# Interface changes in a minibinder against a Halobaculum restriction endonuclease

The target was a restriction endonuclease from Halobaculum, possibly a single domain of it.

Target sequence: MSGTDRDAVEHVEPSGFPDLVAVLWRRQGWTVEPNALDDRLYAIERREAGAIERRALFAVYRSPGGAVDAAGVRDRARVELGPDGTTLATNAGFTPEAVDTAAAHGIDLVGPDDLARLVDALDARAVLDGTATDDERRRETSPDQGN

Starting binder, 76 residues: MGYSKEEIEEKISEFKEYLKKFIAEYKKNPEAAKRDLQWFQLALYSFRSSLKENGELTPEHEKLFEEMFSELEKLQ

Computed backbone of the complex, before any changes:
């Protein structure tokens, strides 16, 4: 298996990061709908045991060397959505305080190591690299290696 | 990732227009509109957080956000 490393995720093109997150969740079986006002916030749904699970999914981009801190987690946890949960995916790391804050609010955290594993498992490296937008829309079986 | 002042003001205006829409829908059918308002609030807090993270949240912007939060609290 090719090894997508953490560094590749950390250096993702900023404008492409929300699309990468959306692709990864769709390939895990979620319906992913961008919010009308914030295209880095997704409403995601899946059917599980006859019930519909609905979650908020944030794609939080930070420049390399940055990290999501406790305030960033807290601000995205301010609204309780009943039985639905919240997932926060970032290309950057989390401070220890952010991890503690997420645990206190029941926020699922997905960091760059987790995203790297998903990219490999779900065959999304071209999306991560920013080369797949045209390739994936027009993709046949033959052109994906010629680059 | 930063926004220009014009982009921030346009987005705030968009939030204000959607807030009017959600208030009207809430008055017609609160149960049906409650879920949409919760998503709107989440988007609003997230956008404010993004501006703060980028050093782009001015006192003028903060006042506009607080006005919108106040309107939302009247519904709940």
């Amino acid at each position: 298996m090719s090894g997508t490393d953490r560094d590749a995720v950390e250096h993702v093109e900023p404008s492409g990061f929300p699309d990468l997150v959306a692709v990864l969740w769709r390939r895990q079986g979620w319906t992913v709908e961008p919010n009308a006002l914030d295209d880095r916030l997704y409403a995601i749904e899946r059917r599980e045991a006859g019930a519909i699970e609905r979650r908020a999914l944030f794609a939080v981009y930070r420049s390399p060397g940055g990290a999501v801190d406790a305030a960033g987690v807290r601000d995205r946890a301010r609204v309780e959505l009943g039985p639905d949960g919240t997932t926060l995916a970032t290309n950057a790391g989390f401070t220890p305080e952010a991890v503690d804050t997420a645990a206190a609010h029941g926020i699922d955290l997905v960091g760059p190591d987790d995203l790297a594993r998903l990219v490999d498992a779900l065959d999304a490296r071209a999306v991560l690299d920013g080369t797949a937008t045209d390739d994936e829309r027009r993709r046949e079986t033959s052109p994906d290696q010629g680059n | 990732m930063g926004y220009s002042k014009e982009e921030i003001e346009e987005k705030i205006s968009e939030f204000k227009e959607y807030l009017k829409k959600f208030i009207a829908e809430y008055k017609k059918n609160p149960e049906a509109a409650k879920r949409d308002l919760q998503w709107f609030q989440l988007a609003l807090y997230s956008f404010r957080s993004s501006l703060k993270e980028n050093g782009e949240l001015t006192p003028e912007h903060e006042k506009l956000f607080e006005e919108m939060f106040s309107e939302l609290e009247k519904l709940q």

All structures and outcomes here were computed, so each verdict reflects a prediction rather than an experiment.

## Round 1: S49->Y

Binder S49, on helix 2, lay against target D75 and hydrogen bonded to it. With tyrosine there, predicted binding was much weaker, and the starting design remained the parent. The variant could not be placed reliably on the target, perhaps because the ring was too large for this spot.

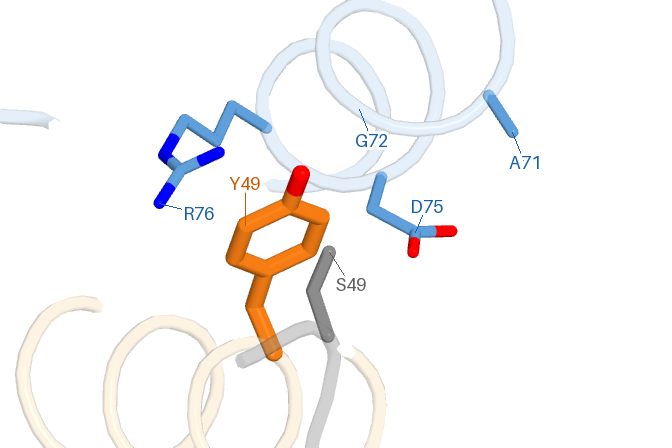
S49->Y, with the old side chain in gray, the new one in orange, and target A71, G72, D75 and R76 in blue. In every panel, a dashed line is a polar contact in that particular model; the text counts only contacts that most of the models share.

## Round 2: F15->Y, S49->E and E53->L

In the parent, F15 on helix 1 rested on target L37, S49 bonded to target D75, and E53 on helix 2 formed a salt bridge with target R76. The modelled interaction became far weaker, and the changes were dropped. No dependable complex emerged. An acid beside D75 and the loss of the salt bridge were both plausible causes, but neither was isolated.

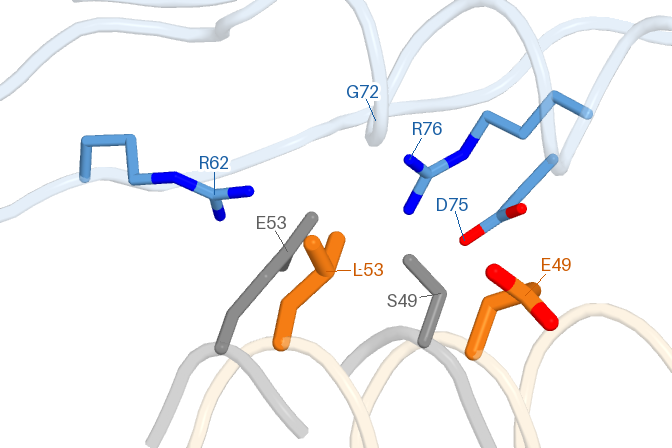
E53->L and S49->E beside target R62, G72, D75 and R76.

## Round 3: K11->Y and E53->D

Binder K11, on helix 1, donated a hydrogen bond to the backbone of target L37, while binder E53 paired with target R76. This variant was expected to be a weaker binder and was not kept. Its position on the target was uncertain. Aspartate retains the charge but may have fallen short of R76, or the tyrosine may have been responsible.

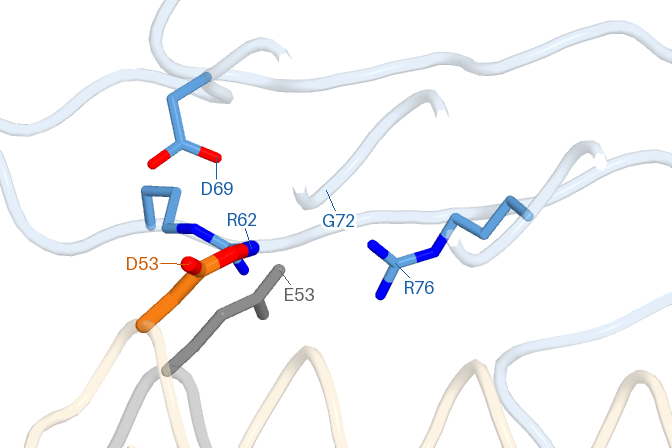
E53->D with target R62, D69, G72 and R76.

## Round 4: K52->E

Binder K52, on helix 2, only grazed target D75. Reversing its charge was predicted to be strongly deleterious, so lysine stayed. There was no trustworthy arrangement to inspect, but repulsion from D75 was a reasonable explanation, since charges interact without close packing.

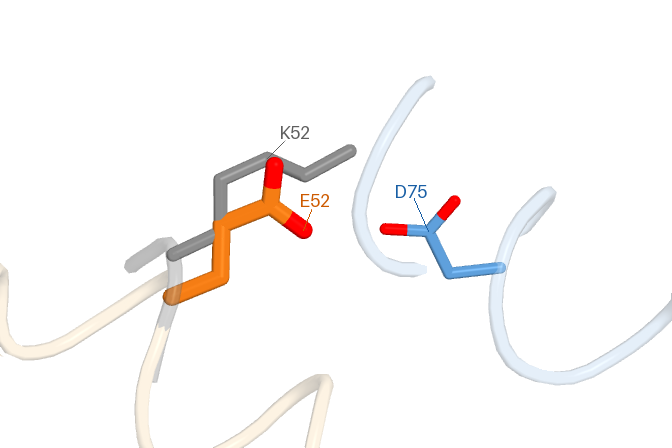
K52->E next to target D75.

## Round 5: Y18->F and E53->K

The parent's Y18, on helix 1, leaned on target L37, and its E53 was the partner of target R76. Predicted binding fell sharply, and both changes were discarded. The variant had no well-defined placement. Lysine would turn an attraction to R76 into a repulsion, which made it the likelier cause.

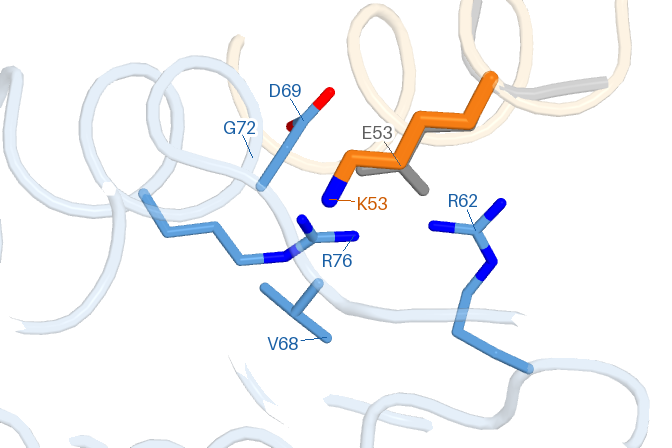
E53->K, overlaid on the parent's pose, with target R62, V68, D69, G72 and R76.

## Round 6: A43->L, Y45->E and S46->R

Along binder helix 2, A43 brushed target N35, D38 and L41, and Y45 lay against target R78. Binder S46 hydrogen bonded to target D38 and touched target F58. Together the changes gave a much weaker modelled interaction, and none was retained. The binding geometry was unresolved. Crowding at positions 43 and 46 or removal of the ring at 45 could each have contributed.

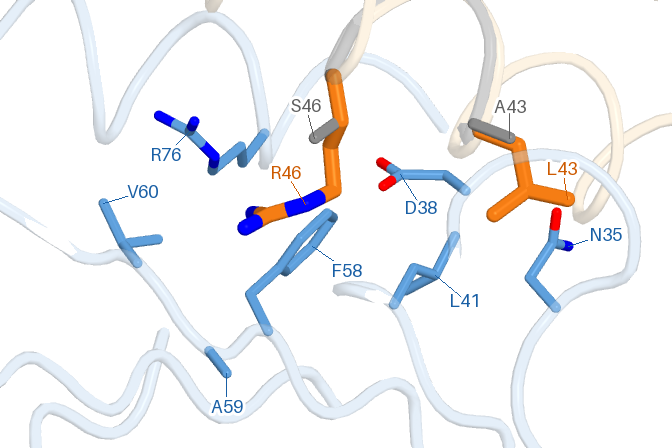
S46->R and A43->L, superimposed on the parent's pose, among target N35, D38, L41, F58 and R76.

## Round 7: F47->H

Binder F47, on helix 2, made only glancing contact with target D38. Histidine was predicted to be neutral, and the parent stood. H47 was just as lightly engaged, suggesting that the interface did not depend on which of these rings was present. Nearby, binder R48 gained a salt bridge to target D75, while binder S49 stopped packing against that residue.

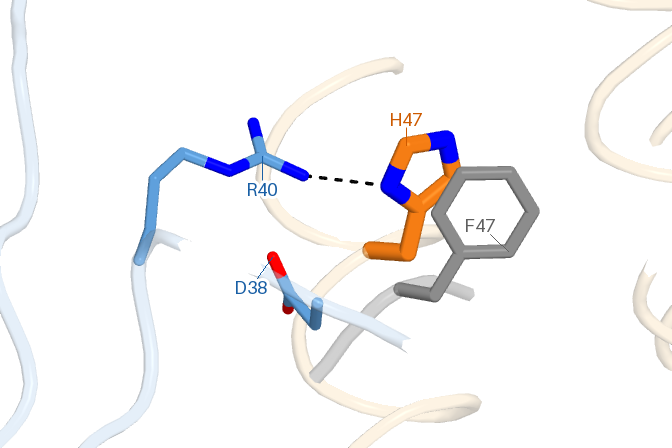
F47->H near target D38 and R40.

## Round 8: E14->Q, L42->W and F47->L

Binder E14, on helix 1, touched target L37, and binder F47 skimmed target D38. L42, on binder helix 2, nestled among target L41, F58, R76, V79 and L81. The variant was expected to bind far more weakly and was set aside. It yielded no reliable complex. Tryptophan may have overfilled the largely hydrophobic pocket around L42, although the other changes could not be excluded.

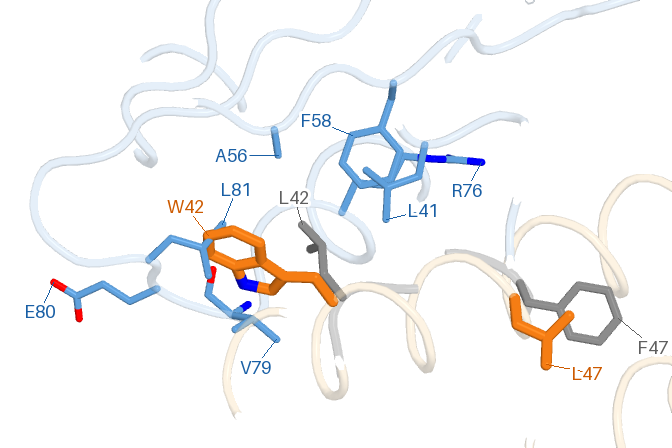
L42->W and F47->L, placed on the parent's pose, with target L41, F58, R76, V79 and L81.

## Round 9: S49->A

This change removed the hydroxyl of binder S49, a residue that hydrogen bonded to target D75. Predicted binding was much stronger, and the variant became the parent. A49 still sat against D75, without the hydrogen bond. Alanine favors helices and has no polar side-chain group to strip of water, which may have outweighed the lost bond. Taken with the tyrosine result, this suggested a tight site suited to a small residue.

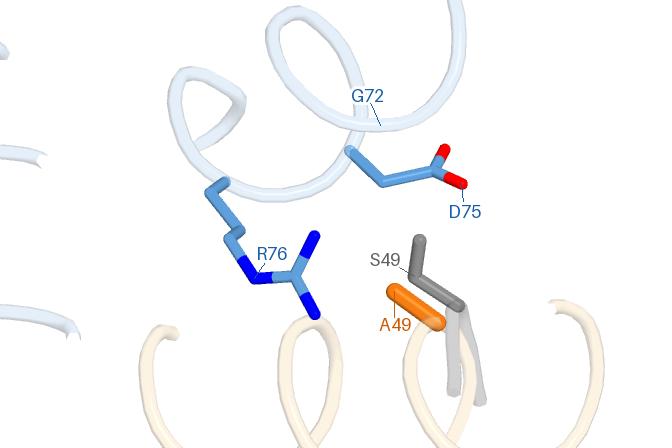
S49->A facing target G72, D75 and R76.

## Round 10: S46->Y

Binder S46 bonded to target D38 and rested against target F58. Tyrosine weakened the modelled interaction greatly and was rejected. No convincing placement was found. As with the earlier arginine, the side chain was probably too big for the available space.

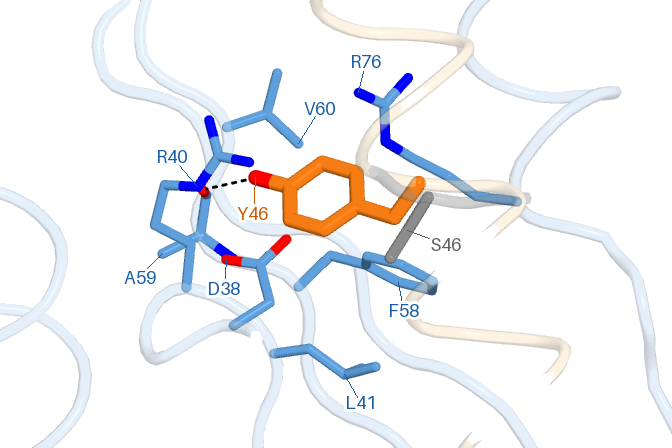
S46->Y among target D38, R40, L41, F58 and R76.

## Round 11: F47->R

The parent's F47 had little contact beyond a light touch on target D38. Arginine was predicted to be highly deleterious, so phenylalanine remained. R47 came close to the positive charge of target R40. Binder M1 also lost its contact with R40, and binder K11 lost its bond to the target L37 backbone. Repulsion would explain why this position tolerated a mostly uncharged histidine but not arginine.

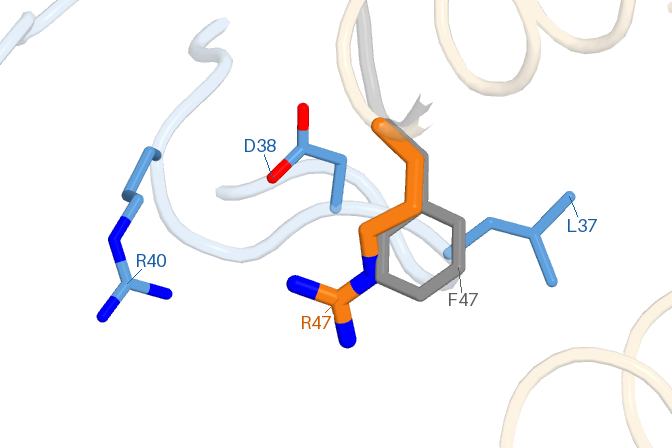
F47->R with target L37, D38 and R40.

## Round 12: S46->N

Serine at binder position 46 offered a hydrogen bond to target D38 and contact with target F58. The asparagine variant was expected to be a stronger binder and took over as parent. N46 kept both interactions and added a hydrogen bond to target R76. Its amide seemed long enough to link D38 and R76 without the bulk of tyrosine or arginine.

Elsewhere, binder Q38 and E53 gained packing against target L81 and R62, respectively. Binder L42 lost its packing with target L41, and binder S50 its hydrogen bond to R76.

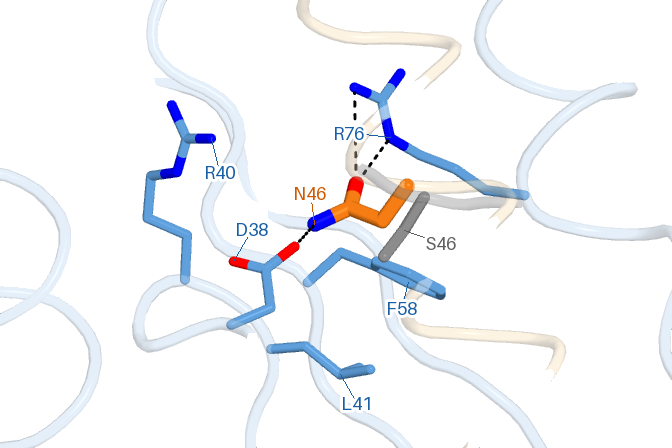
S46->N surrounded by target D38, R40, L41, F58 and R76.

## Round 13: Y18->F

Binder Y18 lay on target L37. Removing its hydroxyl left predicted binding about the same, and the change was not adopted. F18 touched target A36 as well as L37, so the ring appeared sufficient. Although the parent had since changed, this also pointed to E53->K as the main problem in round 5.

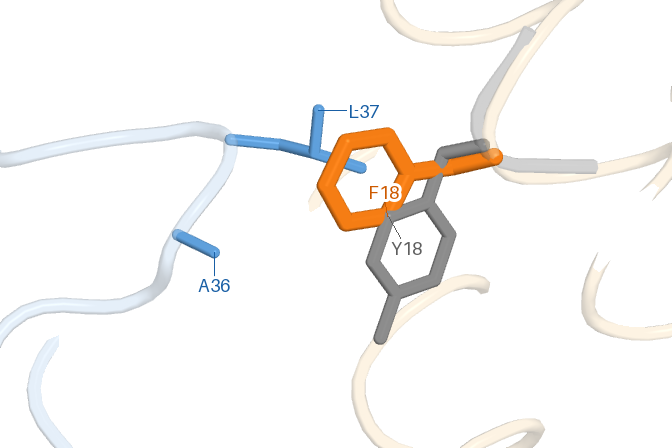
Y18->F against target A36 and L37.

## Round 14: R35->N

Binder R35, on helix 2, formed a salt bridge with target D84. Asparagine was predicted to be neutral, and the parent kept arginine. N35 made no lasting contact with the target, implying that the bridge contributed little, as is common for charge pairs exposed to water.

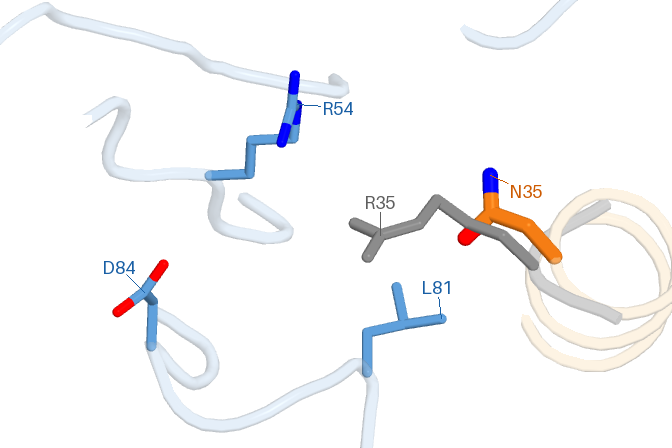
R35->N near target R54, L81 and D84.

## Round 15: R35->H

Histidine next replaced binder R35, the partner of target D84. The modelled interaction was essentially unchanged, and the parent was retained. H35 likewise found no consistent partner, further evidence that this salt bridge was dispensable.

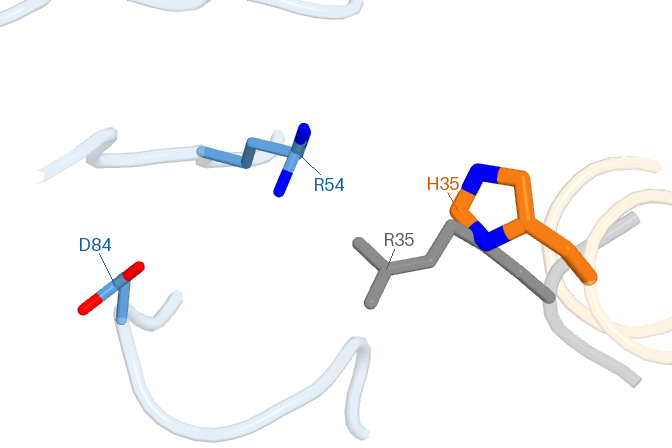
R35->H with target R54 and D84.

## Round 16: A49->E and E53->F

Binder A49 sat against target D75, while binder E53 touched target R62 and paired with target R76. Predicted binding was far weaker, and neither change was carried forward. E49 pressed a negative charge against D75, and binder K52 lost a salt bridge to that aspartate. F53 kept the R62 contact but could not pair with R76. As in round 2, poorer charge matching was the likely cause, with each change's share unknown.

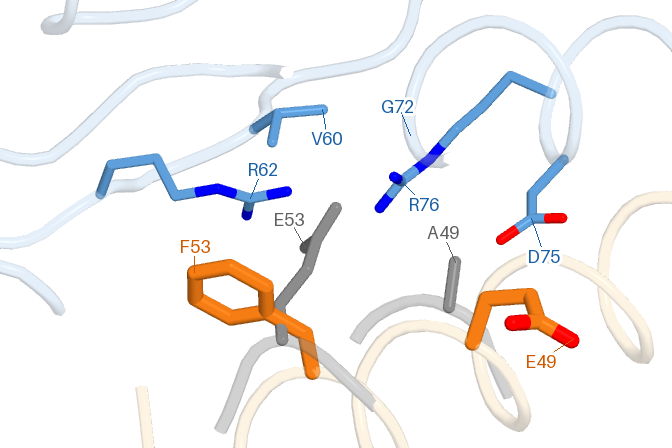
E53->F and A49->E beside target V60, R62, G72, D75 and R76.

## Round 17: Y3->W and E14->K

Y3, in the binder's N-terminal loop, lay against target R40 and hydrogen bonded to it. Binder E14 by now scarcely reached target L37. The pair was predicted to be beneficial and entered the parent.

W3 stayed against R40 without the hydrogen bond, and K14 settled onto L37. Binder S50 gained a hydrogen bond to R40, while binder K11 lost its bond to the L37 backbone. Lysine may have suited the acidic target loop containing D38 and D39, but neither change was tested alone.

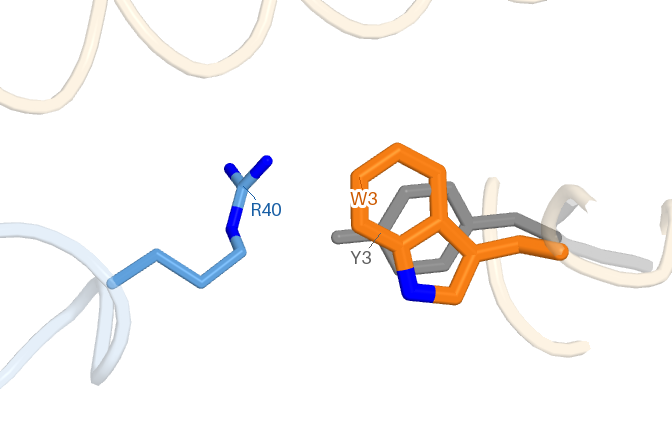
Y3->W alongside target R40.

## Round 18: G2->L, W3->Y and Q38->K

In the binder's N-terminal loop, G2 had no persistent target contact and W3 rested on target R40. Q38, on binder helix 2, touched target V79. The modelled interaction grew stronger, and all three changes were kept.

L2 packed against target R40 and Y61, and the restored Y3 lay on R40 and hydrogen bonded to it and to target D39. K38 held the V79 contact and bonded to the target E80 backbone. Binder K11 gained a salt bridge to D39, the binder F47 backbone bonded to target D38, and binder S50 switched from R40 to target R76. Added packing and polar contacts may both have helped, though no single change could be credited.

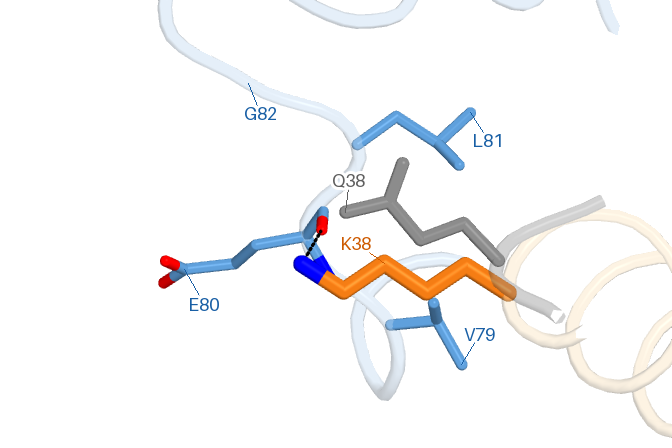
Q38->K with target V79, E80, L81 and G82.

## The resulting design: G2->L, E14->K, Q38->K, S46->N and S49->A

Round 18 produced the best design, which was expected to be a much stronger binder than the starting one.

Final sequence: MLYSKEEIEEKISKFKEYLKKFIAEYKKNPEAAKRDLKWFQLALYNFRASLKENGELTPEHEKLFEEMFSELEKLQ

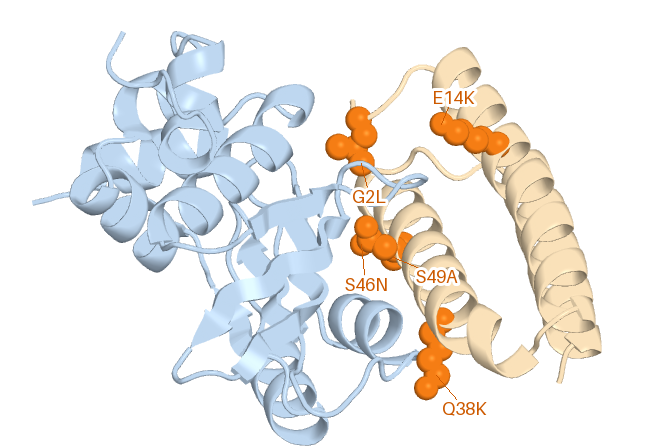
The whole final complex, with the target in pale blue, the binder in pale orange and side chains that differ from the start as orange spheres.

## What this target wants from a binder

In the predictions, binder helix 2 carried most of the interface. Its W39 and L42 covered the hydrophobic target surface around L41, A56, F58 and L81, while its Y45 lay on target R78 and V79. The clearest preferences, each from a single change, were for alanine at binder position 49 and a compact amide at 46, linking target D38 and R76. The predictions also favored keeping binder K52 near target D75 and, on evidence from combined changes, binder E53 opposite R76.

Binder F15, Y18 and F40 supplied aromatic packing around target L37. Binder L2, Y3, K14 and K38 were favored only as parts of combinations, and position 35 tolerated both substitutes tried.

The predictions argued against bulky residues at binder positions 46 and 49, and possibly at 42. They also disfavored charges that matched the neighboring target residue: arginine at 47, glutamate at 52 and, less certainly, glutamate at 49 or lysine at 53.